User: I'd like to understand the surface that a small three-helix binder covers on MarR, the multiple antibiotic resistance protein from a Burkholderiaceae bacterium. It looks mostly helical, with greasy stretches edged by charged and polar side chains. These are the two chains.
Target: MTRHYDAYVAPTGLKNTQYSLLSHVVLLGPIKPSALAARMRLDASTLTRNLQPLVAQGWLTQGPGDDARSRLIEATEAGRAKRTEGQRAWKQAQLALNARLGSDRVAALHALIDDCMAQLDAADDDQGEVR
Starting binder: SLYDEYLDRLRAANETDDFMALFREAMRELRKAGLSRRQLKEFVVDASFAADAMLGRMLERKERAQ

Modelled complex:
């Protein structure tokens, strides 16, 4: 993550990597560590180290999965609220980046991604996962 | 996987127009491949981080060159 995004997210108490990890767990969880690592393209040791502070803060849990190696990672209510704070800060970073780059194409890129997510959030055809 | 292949290509993109074209293609092809709404949302989250990483590299290059 660039220094630009770190500056905007830091007041929330999150590093960029923590915001990214928290966001993936909010969307994907409950999830096994190996699956989360694969989704984020992290090795297992890096994921393990990154999870520890978020679990310690009470934002994630490593629940009682089928065994200790397969224990599921899930966001808590506090973790979901913290992710919302981080998401707002991240959007502010995007807006500032758009202004500094000075390109309508950057704004179009963010709008494309945001519109796609909004359409998926509005759809009624999901497969039963928490929304 | 098709998911990972597209995400790799997005992470390698260095121009906004190329990224947007790849993203649109990826969404079409992943839907054709039968990914669920949840899986498509996962892809959009991953793509969003890739896009912001690319823009950050562009900003860093611009600021050093200027």
């Amino acid at each position: 993550m660039t220094r630009h995004y770190d500056a905007y997210v830091a007041p929330t108490g999150l590093k960029n990597t923590q915001y990214s990890l928290l966001s993936h767990v909010v969307l994907l969880g409950p999830i096994k560590p190996s699956a989360l690592a694969a989704r984020m393209r992290l090795d297992a040791s890096t994921l393990t180290r990154n999870l520890q502070p978020l679990v310690a803060q009470g934002w994630l849990t490593q629940g009682p999965g089928d065994d200790a190696r397969s224990r599921l990672i899930e966001a808590t209510e506090a973790g979901r609220a913290k992710r919302t704070e981080g998401q707002r800060a991240w959007k502010q970073a995007q807006l500032a980046l758009n202004a500094r780059l000075g390109s309508d194409r950057v704004a179009a890129l963010h709008a494309l991604i945001d519109d796609c997510m909004a359409q998926l959030d509005a759809a009624d055809d999901d497969q039963g996962e928490v929304r | 996987s098709l998911y990972d292949e597209y995400l790799d290509r997005l992470r390698a993109a260095n121009e906004t127009d190329d990224f947007m074209a790849l993203f649109r293609e990826a969404m079409r092809e992943l839907r054709k491949a039968g990914l669920s709404r949840r899986q498509l949302k996962e892809f959009v989250v991953d793509a969003s981080f890739a896009a912001d990483a690319m823009l950050g590299r562009m900003l860093e290059r611009k600021e050093r060159a200027q």
What holds them together at the outset?

Model: The middle of the target's surface is nonpolar: Leu109, Leu112, Ile113, Cys116 and Leu120 receive the binder's Phe19, Met20, Phe23 and Leu40. Around it lie positive charges, with the target's Arg41, Arg105 and Arg39 facing the binder's Asp8, Asp17 and Glu42. A polar patch, the target's Tyr5, Trp90, Gln94 and His110, surrounds the binder's Asp52. Everything here is computed, not measured: a structure prediction model supplies the complexes, and its confidence in each interface stands in for the effect of a mutation.

User: Start on helix 2, with threonine 16 to isoleucine and alanine 21 to proline. Thr16 lies near the target's Arg105 and Leu109; Ala21 has no steady target contact. Does the pair make this a better binder?

Model: No, it's predicted to be no different, so the starting design remains the incumbent. Ile16 packs against the target's Arg105, Val106 and Leu109, where threonine made only slight contact, and Pro21 still touches nothing. Meanwhile the binder's Asp52 loses its hydrogen bond to the target's Trp90, which may offset the added nonpolar contact.

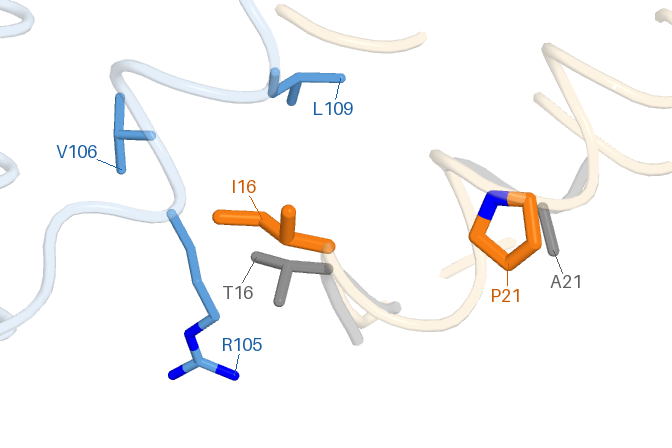
Close-up of threonine 16 to isoleucine and alanine 21 to proline, with old side chains gray, new ones orange and the target's Arg105, Val106 and Leu109 blue. These views use one predicted model apiece and draw its polar contacts as dashes; some don't hold up in repeat predictions, and the text doesn't count them.

User: Now helix 3, where Ser48 sits lightly against the target's Gln94 and Ile113. Is the serine 48 to arginine variant an improvement over the incumbent?

Model: No, it's predicted to be on par, and the incumbent stays. Arg48 gains plenty: a hydrogen bond to the target's Gln94, packing on His110 and Ile113, and a salt bridge with Asp114. The binder's Asp4 also pairs with the target's Arg41. But Asp52 again loses its bond to Trp90, so the new contacts perhaps come at a cost to old ones.

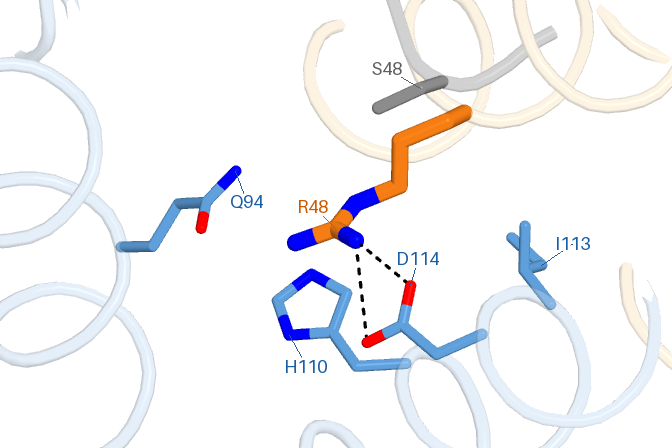
Close-up of serine 48 to arginine, with the target's Gln94, His110, Ile113 and Asp114.

User: Further along helix 3, Gly56 grazes the target's Leu97. Is glycine 56 to alanine a gain-of-affinity substitution?

Model: No, predicted affinity is unchanged, and the incumbent stands. The added methyl group finds no real partner: contact with the target was marginal at Leu97 and is now marginal at Thr2. So small a change in contact fits a flat result.

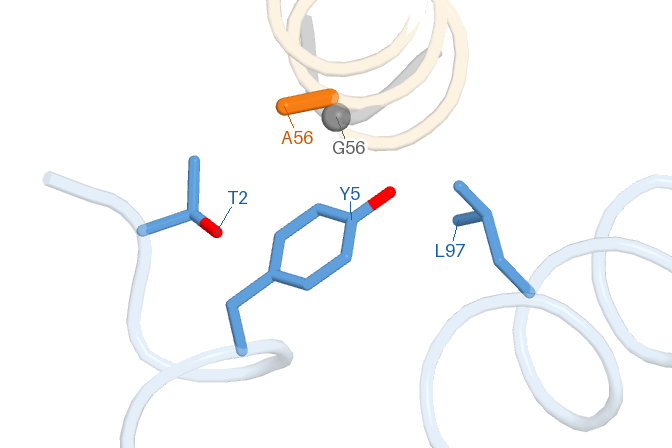
Close-up of glycine 56 to alanine, with the target's Thr2, Tyr5 and Leu97.

User: At the start of helix 3, Arg37 packs on the target's Leu120 and Ala123. Compare the arginine 37 to phenylalanine variant with the incumbent: which binds the target more tightly?

Model: Neither; the predictions rate them as equivalent, and the incumbent is kept. Phe37 packs on the same two target residues. Nearby, the binder's Lys41 gains a hydrogen bond to the backbone of the target's Leu27, Val44 reaches Leu120 and Val45 reaches Leu28. Arginine's long carbon chain probably already serves this nonpolar spot about as well as a ring does.

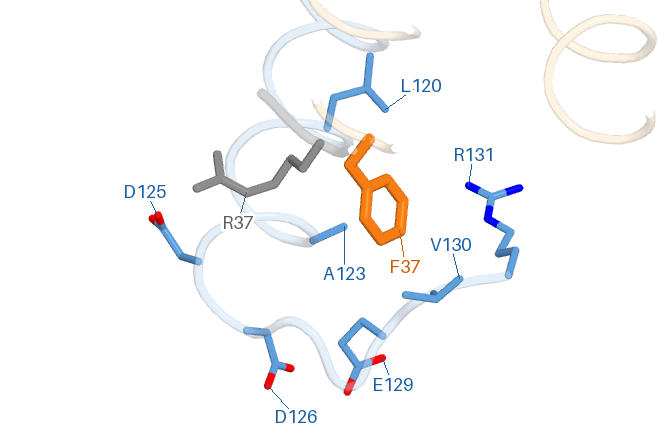
Close-up of arginine 37 to phenylalanine, with the target's Leu120, Ala123, Asp125, Asp126, Glu129, Val130 and Arg131.

User: Next, tyrosine 3 to phenylalanine on helix 1, near the target's Arg39, together with threonine 16 to isoleucine again. Does this pair make a better binder?

Model: No, the prediction again shows no difference, and the incumbent holds. Phe3 loses even the faint contact Tyr3 had with Arg39. Ile16 once more packs on the target's Arg105, Val106 and Leu109. In two different pairings, then, this extra nonpolar contact brings no visible gain.

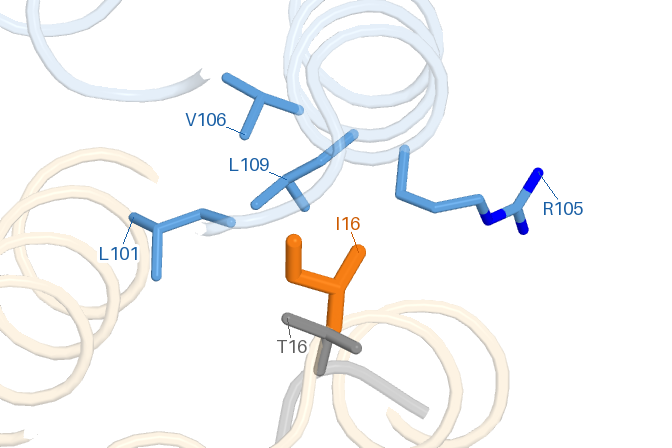
Close-up of threonine 16 to isoleucine, with the target's Leu101, Arg105, Val106 and Leu109.

User: Consider arginine 24 to phenylalanine on helix 2, where Arg24 packs on the target's Leu112, along with leucine 55 to lysine on helix 3. Leu55 sits among the target's Leu97, Leu101, Val106, Leu109 and His110. Is this variant an improvement?

Model: No, it's a large step backward by prediction, so the incumbent stays. The model no longer places either new side chain with confidence, leaving no reliable contacts to read. A charged lysine among so many nonpolar neighbors is a plausible culprit, but the two mutations came together and the blame can't be divided.

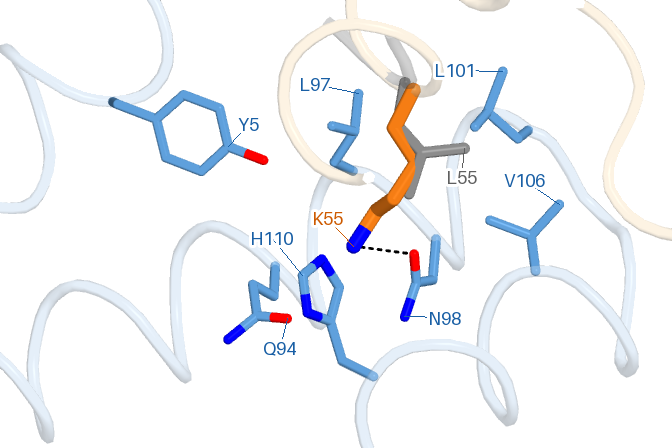
Close-up of leucine 55 to lysine, with the target's Tyr5, Gln94, Leu97, Asn98, Leu101, Val106 and His110.

User: On helix 1, Arg11 sits close to the target's Arg41, positive beside positive. Is arginine 11 to serine, paired with arginine 64 to lysine at the far end of helix 3, a gain-of-affinity change?

Model: No, predicted affinity is unchanged, and the incumbent remains. Ser11 removes the like charge but makes no steady contact of its own, and residue 64 has none before or after. Relieving a repulsion without adding an attraction may simply be worth little here.

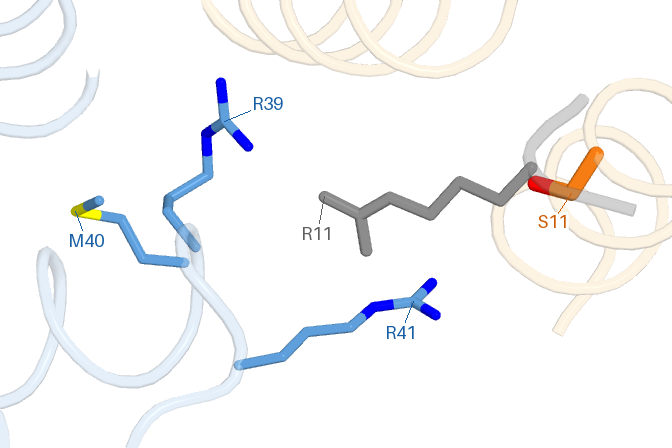
Close-up of arginine 11 to serine, with the target's Arg39, Met40 and Arg41.

User: Asp17 on helix 2 forms a salt bridge with the target's Arg105. Compare the aspartate 17 to glutamate variant with the incumbent: which binds more tightly?

Model: Neither; they look equivalent in the predictions, and the incumbent stays. Glu17 packs on Arg105 rather than forming the salt bridge, while the binder's Thr16 now packs there too. The negative charge is still beside a positive one, which likely explains why little changes.

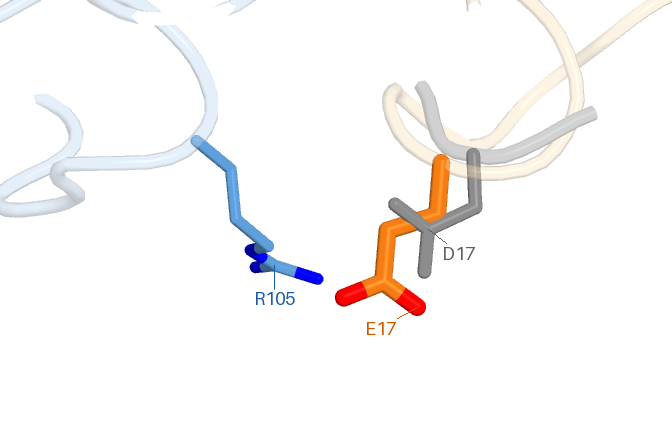
Close-up of aspartate 17 to glutamate, with the target's Arg105.

User: Try tyrosine 3 to methionine on helix 1 with glutamine 39 to glutamate near the start of helix 3. Tyr3 only brushes the target's Arg39, and Gln39 has no steady target contact. Does the pair make a better binder?

Model: Yes, it's predicted to, and this variant becomes the incumbent. The contacts don't say why: Met3 still only brushes the target's Arg39, Glu39 touches nothing steadily, and the binder's Met27 even loses its packing on Cys116. Neither mutation can be credited alone.

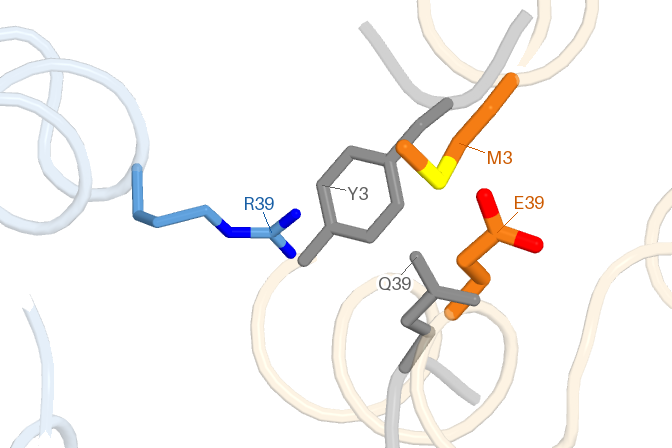
Close-up of tyrosine 3 to methionine and glutamine 39 to glutamate, with the target's Arg39.

User: With Met3 and Glu39 in place, take glycine 56 to alanine again. Is it an improvement over this incumbent?

Model: No, it's a predicted step backward this time, and the incumbent is unchanged. The side chain's contacts are marginal either way, at the target's Thr2 and Leu97 before and at Tyr5 and Leu97 after. They don't explain the loss.

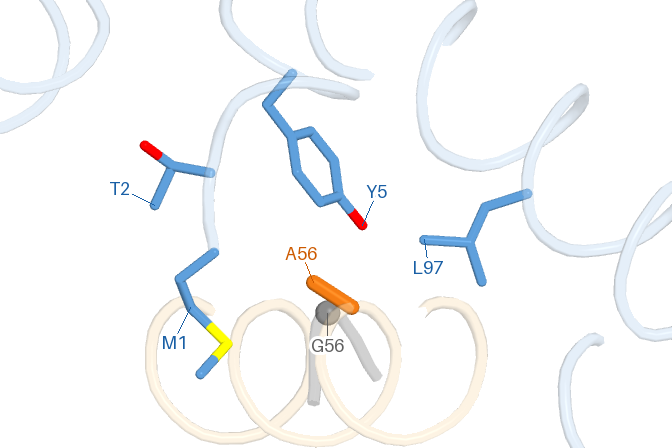
Close-up of glycine 56 to alanine in the newer background, with the target's Met1, Thr2, Tyr5 and Leu97.

User: And serine 48 to arginine on this same incumbent, where Ser48 barely reaches the target's Ile113: is it a gain-of-affinity substitution now?

Model: No, predicted affinity falls, and the incumbent stays. Arg48 makes the same contacts as before: the hydrogen bond to Gln94, packing on His110 and Ile113, the salt bridge with Asp114. But the binder's Asp52 loses both its hydrogen bond to the target's Tyr5 and its packing there, and Leu59 trades Leu101 for Leu97. The disturbed polar patch may outweigh the new charge pair.

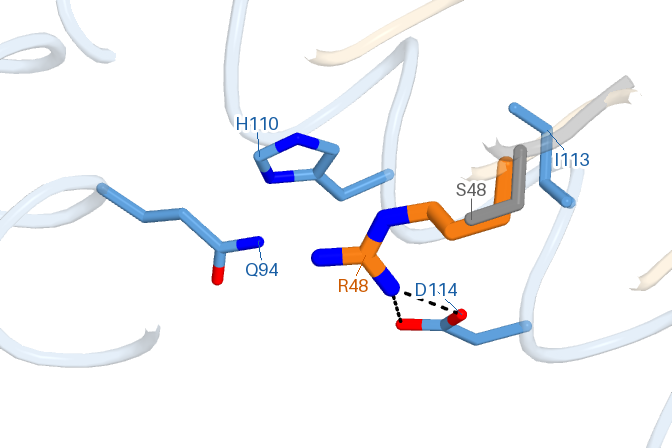
Close-up of serine 48 to arginine in the newer background, with the target's Gln94, His110, Ile113 and Asp114.

User: Two aromatics on helix 3 come next: phenylalanine 43 to tryptophan, near the target's Arg39, and phenylalanine 49 to leucine. Phe49 packs on the target's Met1, Ser20, Ser23 and His24. Which binds more tightly, this variant or the incumbent?

Model: The incumbent does, by a wide predicted margin, so it's kept. Leu49 holds none of Phe49's contacts steadily, and Trp43 loses the faint touch on Arg39. New packing by the binder's Thr16 on Arg105 and Met27 on Cys116 doesn't compensate. Losing the broad aromatic ring at 49 is the likelier cause, though the pair leaves that unproven.

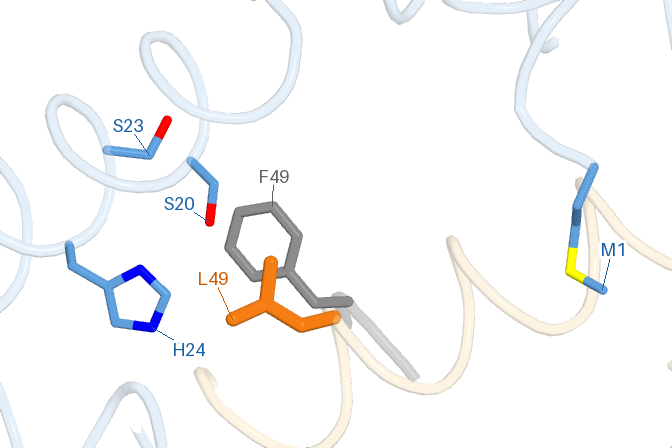
Close-up of phenylalanine 49 to leucine, with the target's Met1, Ser20, Ser23 and His24.

User: Back to Leu55 on helix 3, which packs on the target's Leu97, Val106, Leu109 and His110. Does leucine 55 to alanine make this a better binder?

Model: Yes, a better one by prediction, and it becomes the incumbent. Ala55 itself keeps only Leu97, and elsewhere Asp52 loses its hydrogen bond to Tyr5 and Leu59 its packing on His4. In exchange, the binder's Thr16 now packs on the target's Arg105, Val106 and Leu109. Perhaps the smaller nonpolar side chain eases crowding and lets helix 2 settle in.

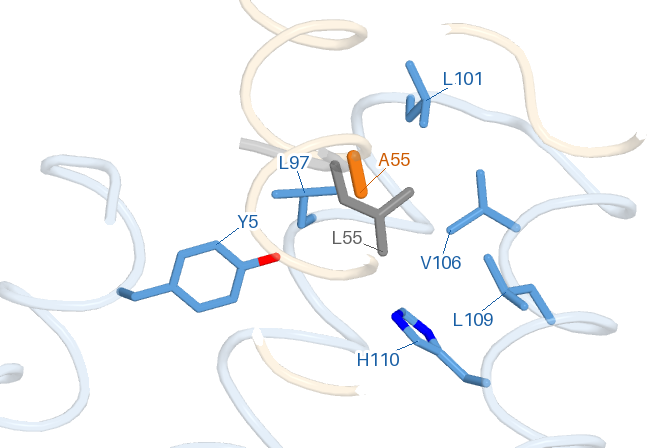
Close-up of leucine 55 to alanine, with the target's Tyr5, Leu97, Leu101, Val106, Leu109 and His110.

User: On top of Ala55, take arginine 11 to tryptophan, beside the target's Arg41, and aspartate 46 to threonine on helix 3, where Asp46 hydrogen-bonds to the target's His24. Is this variant an improvement?

Model: Yes, a predicted improvement, and it's the new incumbent. Trp11 packs on Arg41, where the old arginine set like charge against like. Thr46 gives up the bond to His24 for slight contact with His24 and Arg39. The binder's Val44 gains Leu120 and Phe49 gains Ser23, while Arg37 loses a salt bridge with Asp124. The aromatic contact at Arg41 may help, but the pair shares the credit.

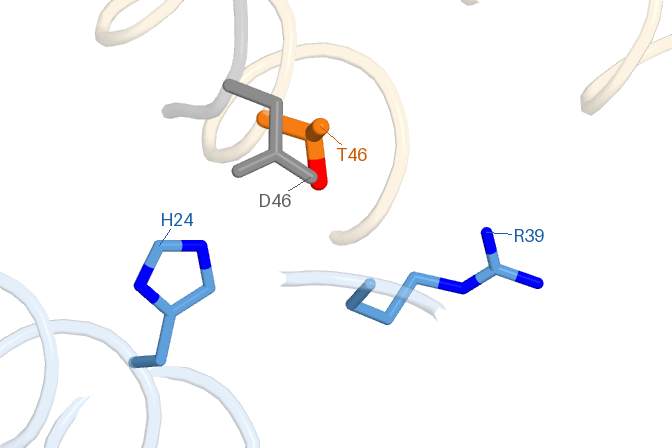
Close-up of aspartate 46 to threonine, with the target's His24 and Arg39.

User: Asp52 on helix 3 hydrogen-bonds to the target's Trp90, Gln94 and His110, and through its own backbone to Tyr5. Is aspartate 52 to valine, with methionine 54 to phenylalanine near the target's Leu109, a gain-of-affinity change?

Model: No, predicted affinity drops sharply, and the incumbent stays. Val52 still packs on the target's Tyr5 and Trp90 but has lost every hydrogen bond, as a nonpolar side chain would. Phe54 only skims Arg105 and Leu109, and the binder's Thr16 lets go of Arg105, Val106 and Leu109. Valine in a polar patch is the likelier problem, though the mutations aren't separated.

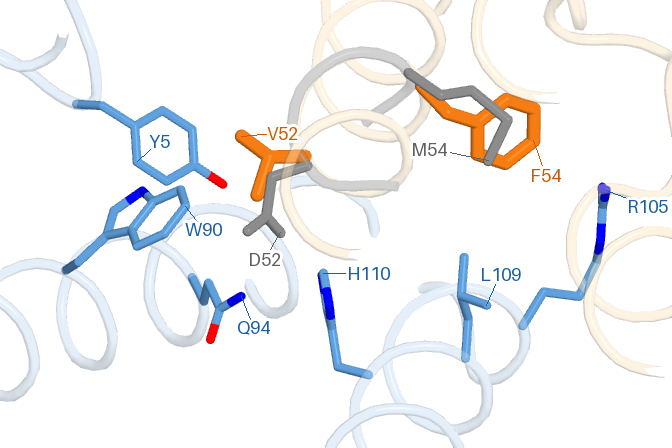
Close-up of aspartate 52 to valine and methionine 54 to phenylalanine, with the target's Tyr5, Trp90, Gln94, Arg105, Leu109 and His110.

User: Now tryptophan 11 to aspartate, again facing the target's Arg41, with arginine 38 to phenylalanine on helix 3. Arg38's side chain hydrogen-bonds to the backbone of the target's Leu28. Which binds more tightly, this variant or the incumbent?

Model: Neither; they're predicted to be equivalent, so the incumbent is kept. Asp11 replaces packing with a salt bridge to Arg41, and Phe38 replaces the hydrogen bond with packing on Leu28. Each site seems to trade one suitable contact for another.

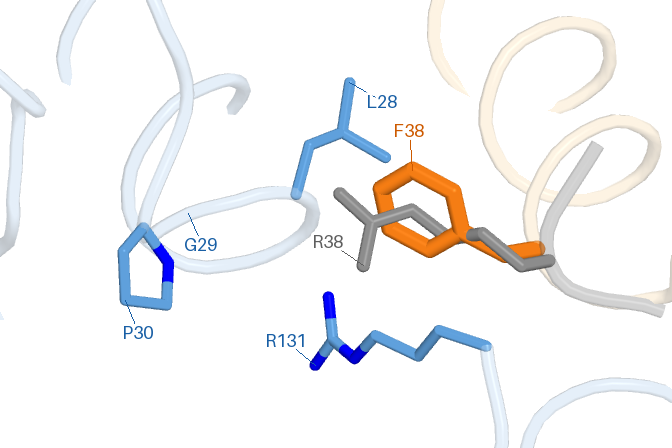
Close-up of arginine 38 to phenylalanine, with the target's Leu28, Gly29, Pro30 and Arg131.

User: What about a gentler change in the polar patch, aspartate 52 to glutamate alone? Does it make a better binder?

Model: No, a worse one by prediction, and the incumbent stays. Glu52 keeps hydrogen bonds to the target's Tyr5, Gln94 and His110 but loses the one to Trp90. The binder's Phe49 also loses its packing on Tyr19, Ser23 and Trp90. The charge is the same, so the extra length is probably what fits poorly.

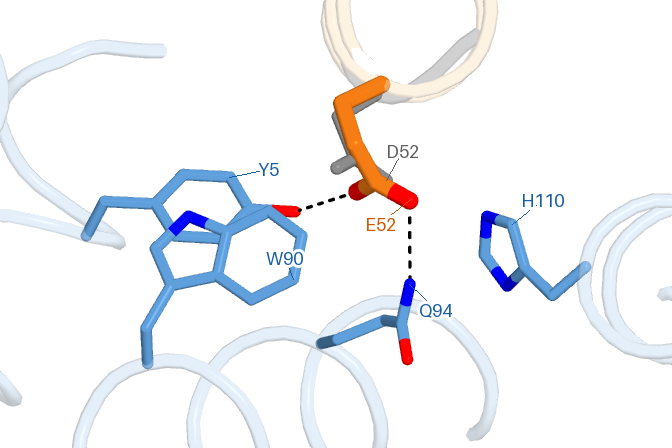
Close-up of aspartate 52 to glutamate, with the target's Tyr5, Trp90, Gln94 and His110.

User: Val45 on helix 3 packs on the target's His24, Leu27 and Met117. Is valine 45 to phenylalanine an improvement over the incumbent?

Model: No, it's a predicted step backward, and the incumbent holds. Phe45 keeps His24 and Leu27 and adds Tyr19 and Ser23, but loses Met117. Elsewhere the binder's Asp4 loses its salt bridge with Arg39, Trp11 its packing on Arg41 and Val44 its packing on Leu120. The larger ring may be pushing neighbors out of place.

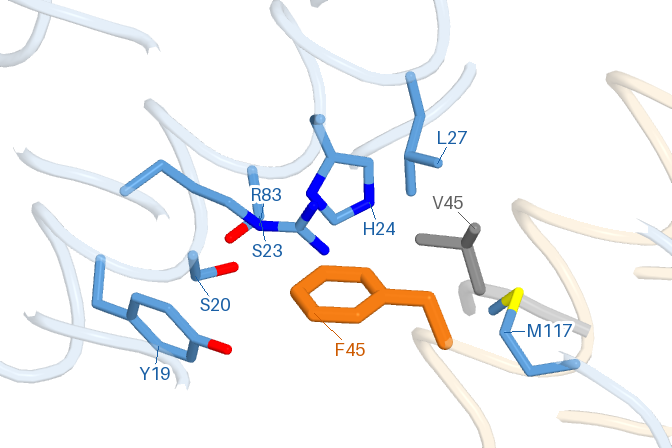
Close-up of valine 45 to phenylalanine, with the target's Tyr19, Ser20, Ser23, His24, Leu27, Arg83 and Met117.

User: Glu42 on helix 3 packs on the target's Leu28 and forms a salt bridge with Arg39. Is glutamate 42 to lysine a gain-of-affinity substitution?

Model: No, it's predicted to reduce affinity, and the incumbent stays. Lys42 still packs on Leu28, but the salt bridge is gone, and positive charge now sits near the target's Arg39. The binder's Arg38 also loses its bond to the Leu28 backbone. The reversed charge is the simplest explanation.

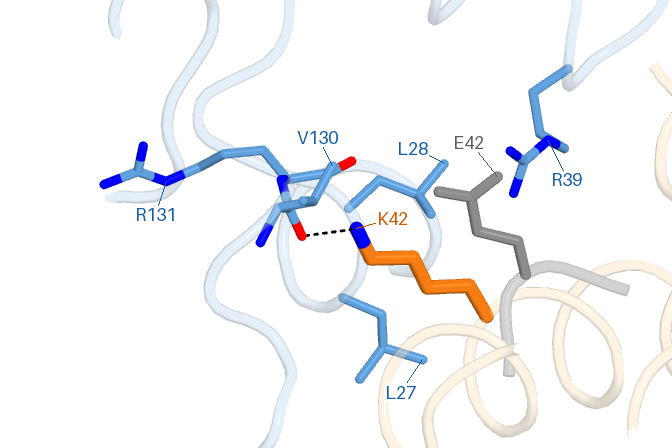
Close-up of glutamate 42 to lysine, with the target's Leu27, Leu28, Arg39, Val130 and Arg131.

User: So which design comes out on top, and what does this target want from a binder?

Model: The best is the incumbent carrying methionine 3, tryptophan 11, glutamate 39, threonine 46 and alanine 55, predicted to be far better than the start.
Final binder: SLMDEYLDRLWAANETDDFMALFREAMRELRKAGLSRRELKEFVVTASFAADAMAGRMLERKERAQ

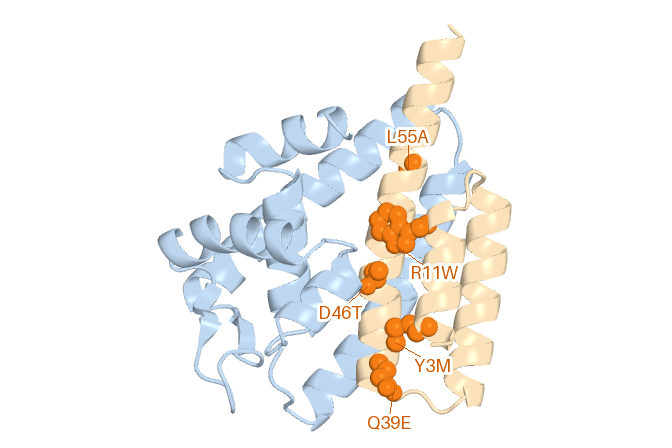
The whole final complex, with the target pale blue, the binder pale orange and the side chains that differ from the start shown as orange spheres.

The predictions favor a nonpolar core on helices 2 and 3, with Phe19, Met20, Phe23 and Leu40 against the target's Leu109 to Leu120 stretch. Size matters there: position 45 prefers valine to phenylalanine, and position 55 prefers alanine to leucine. Lysine at 55 belonged to a pair that failed badly.

Position 52 wants aspartate: glutamate alone is worse, and valine, in a pair, far worse. Position 49 appears to want its aromatic ring, though leucine was tried only alongside another mutation. Negative charge suits the target's arginines: keep glutamate at 42, and either acid at 17. Position 11 is more forgiving, since tryptophan arrived in a winning pair but aspartate later matched it within another.

Avoid enlarging positions 48 and 56, where arginine and alanine were neutral at first and harmful in the improved background. Extra contacts aren't a reliable guide, as isoleucine 16 shows. The benefit of methionine 3 with glutamate 39 remains unexplained, and whether any of these designs truly binds is unknown.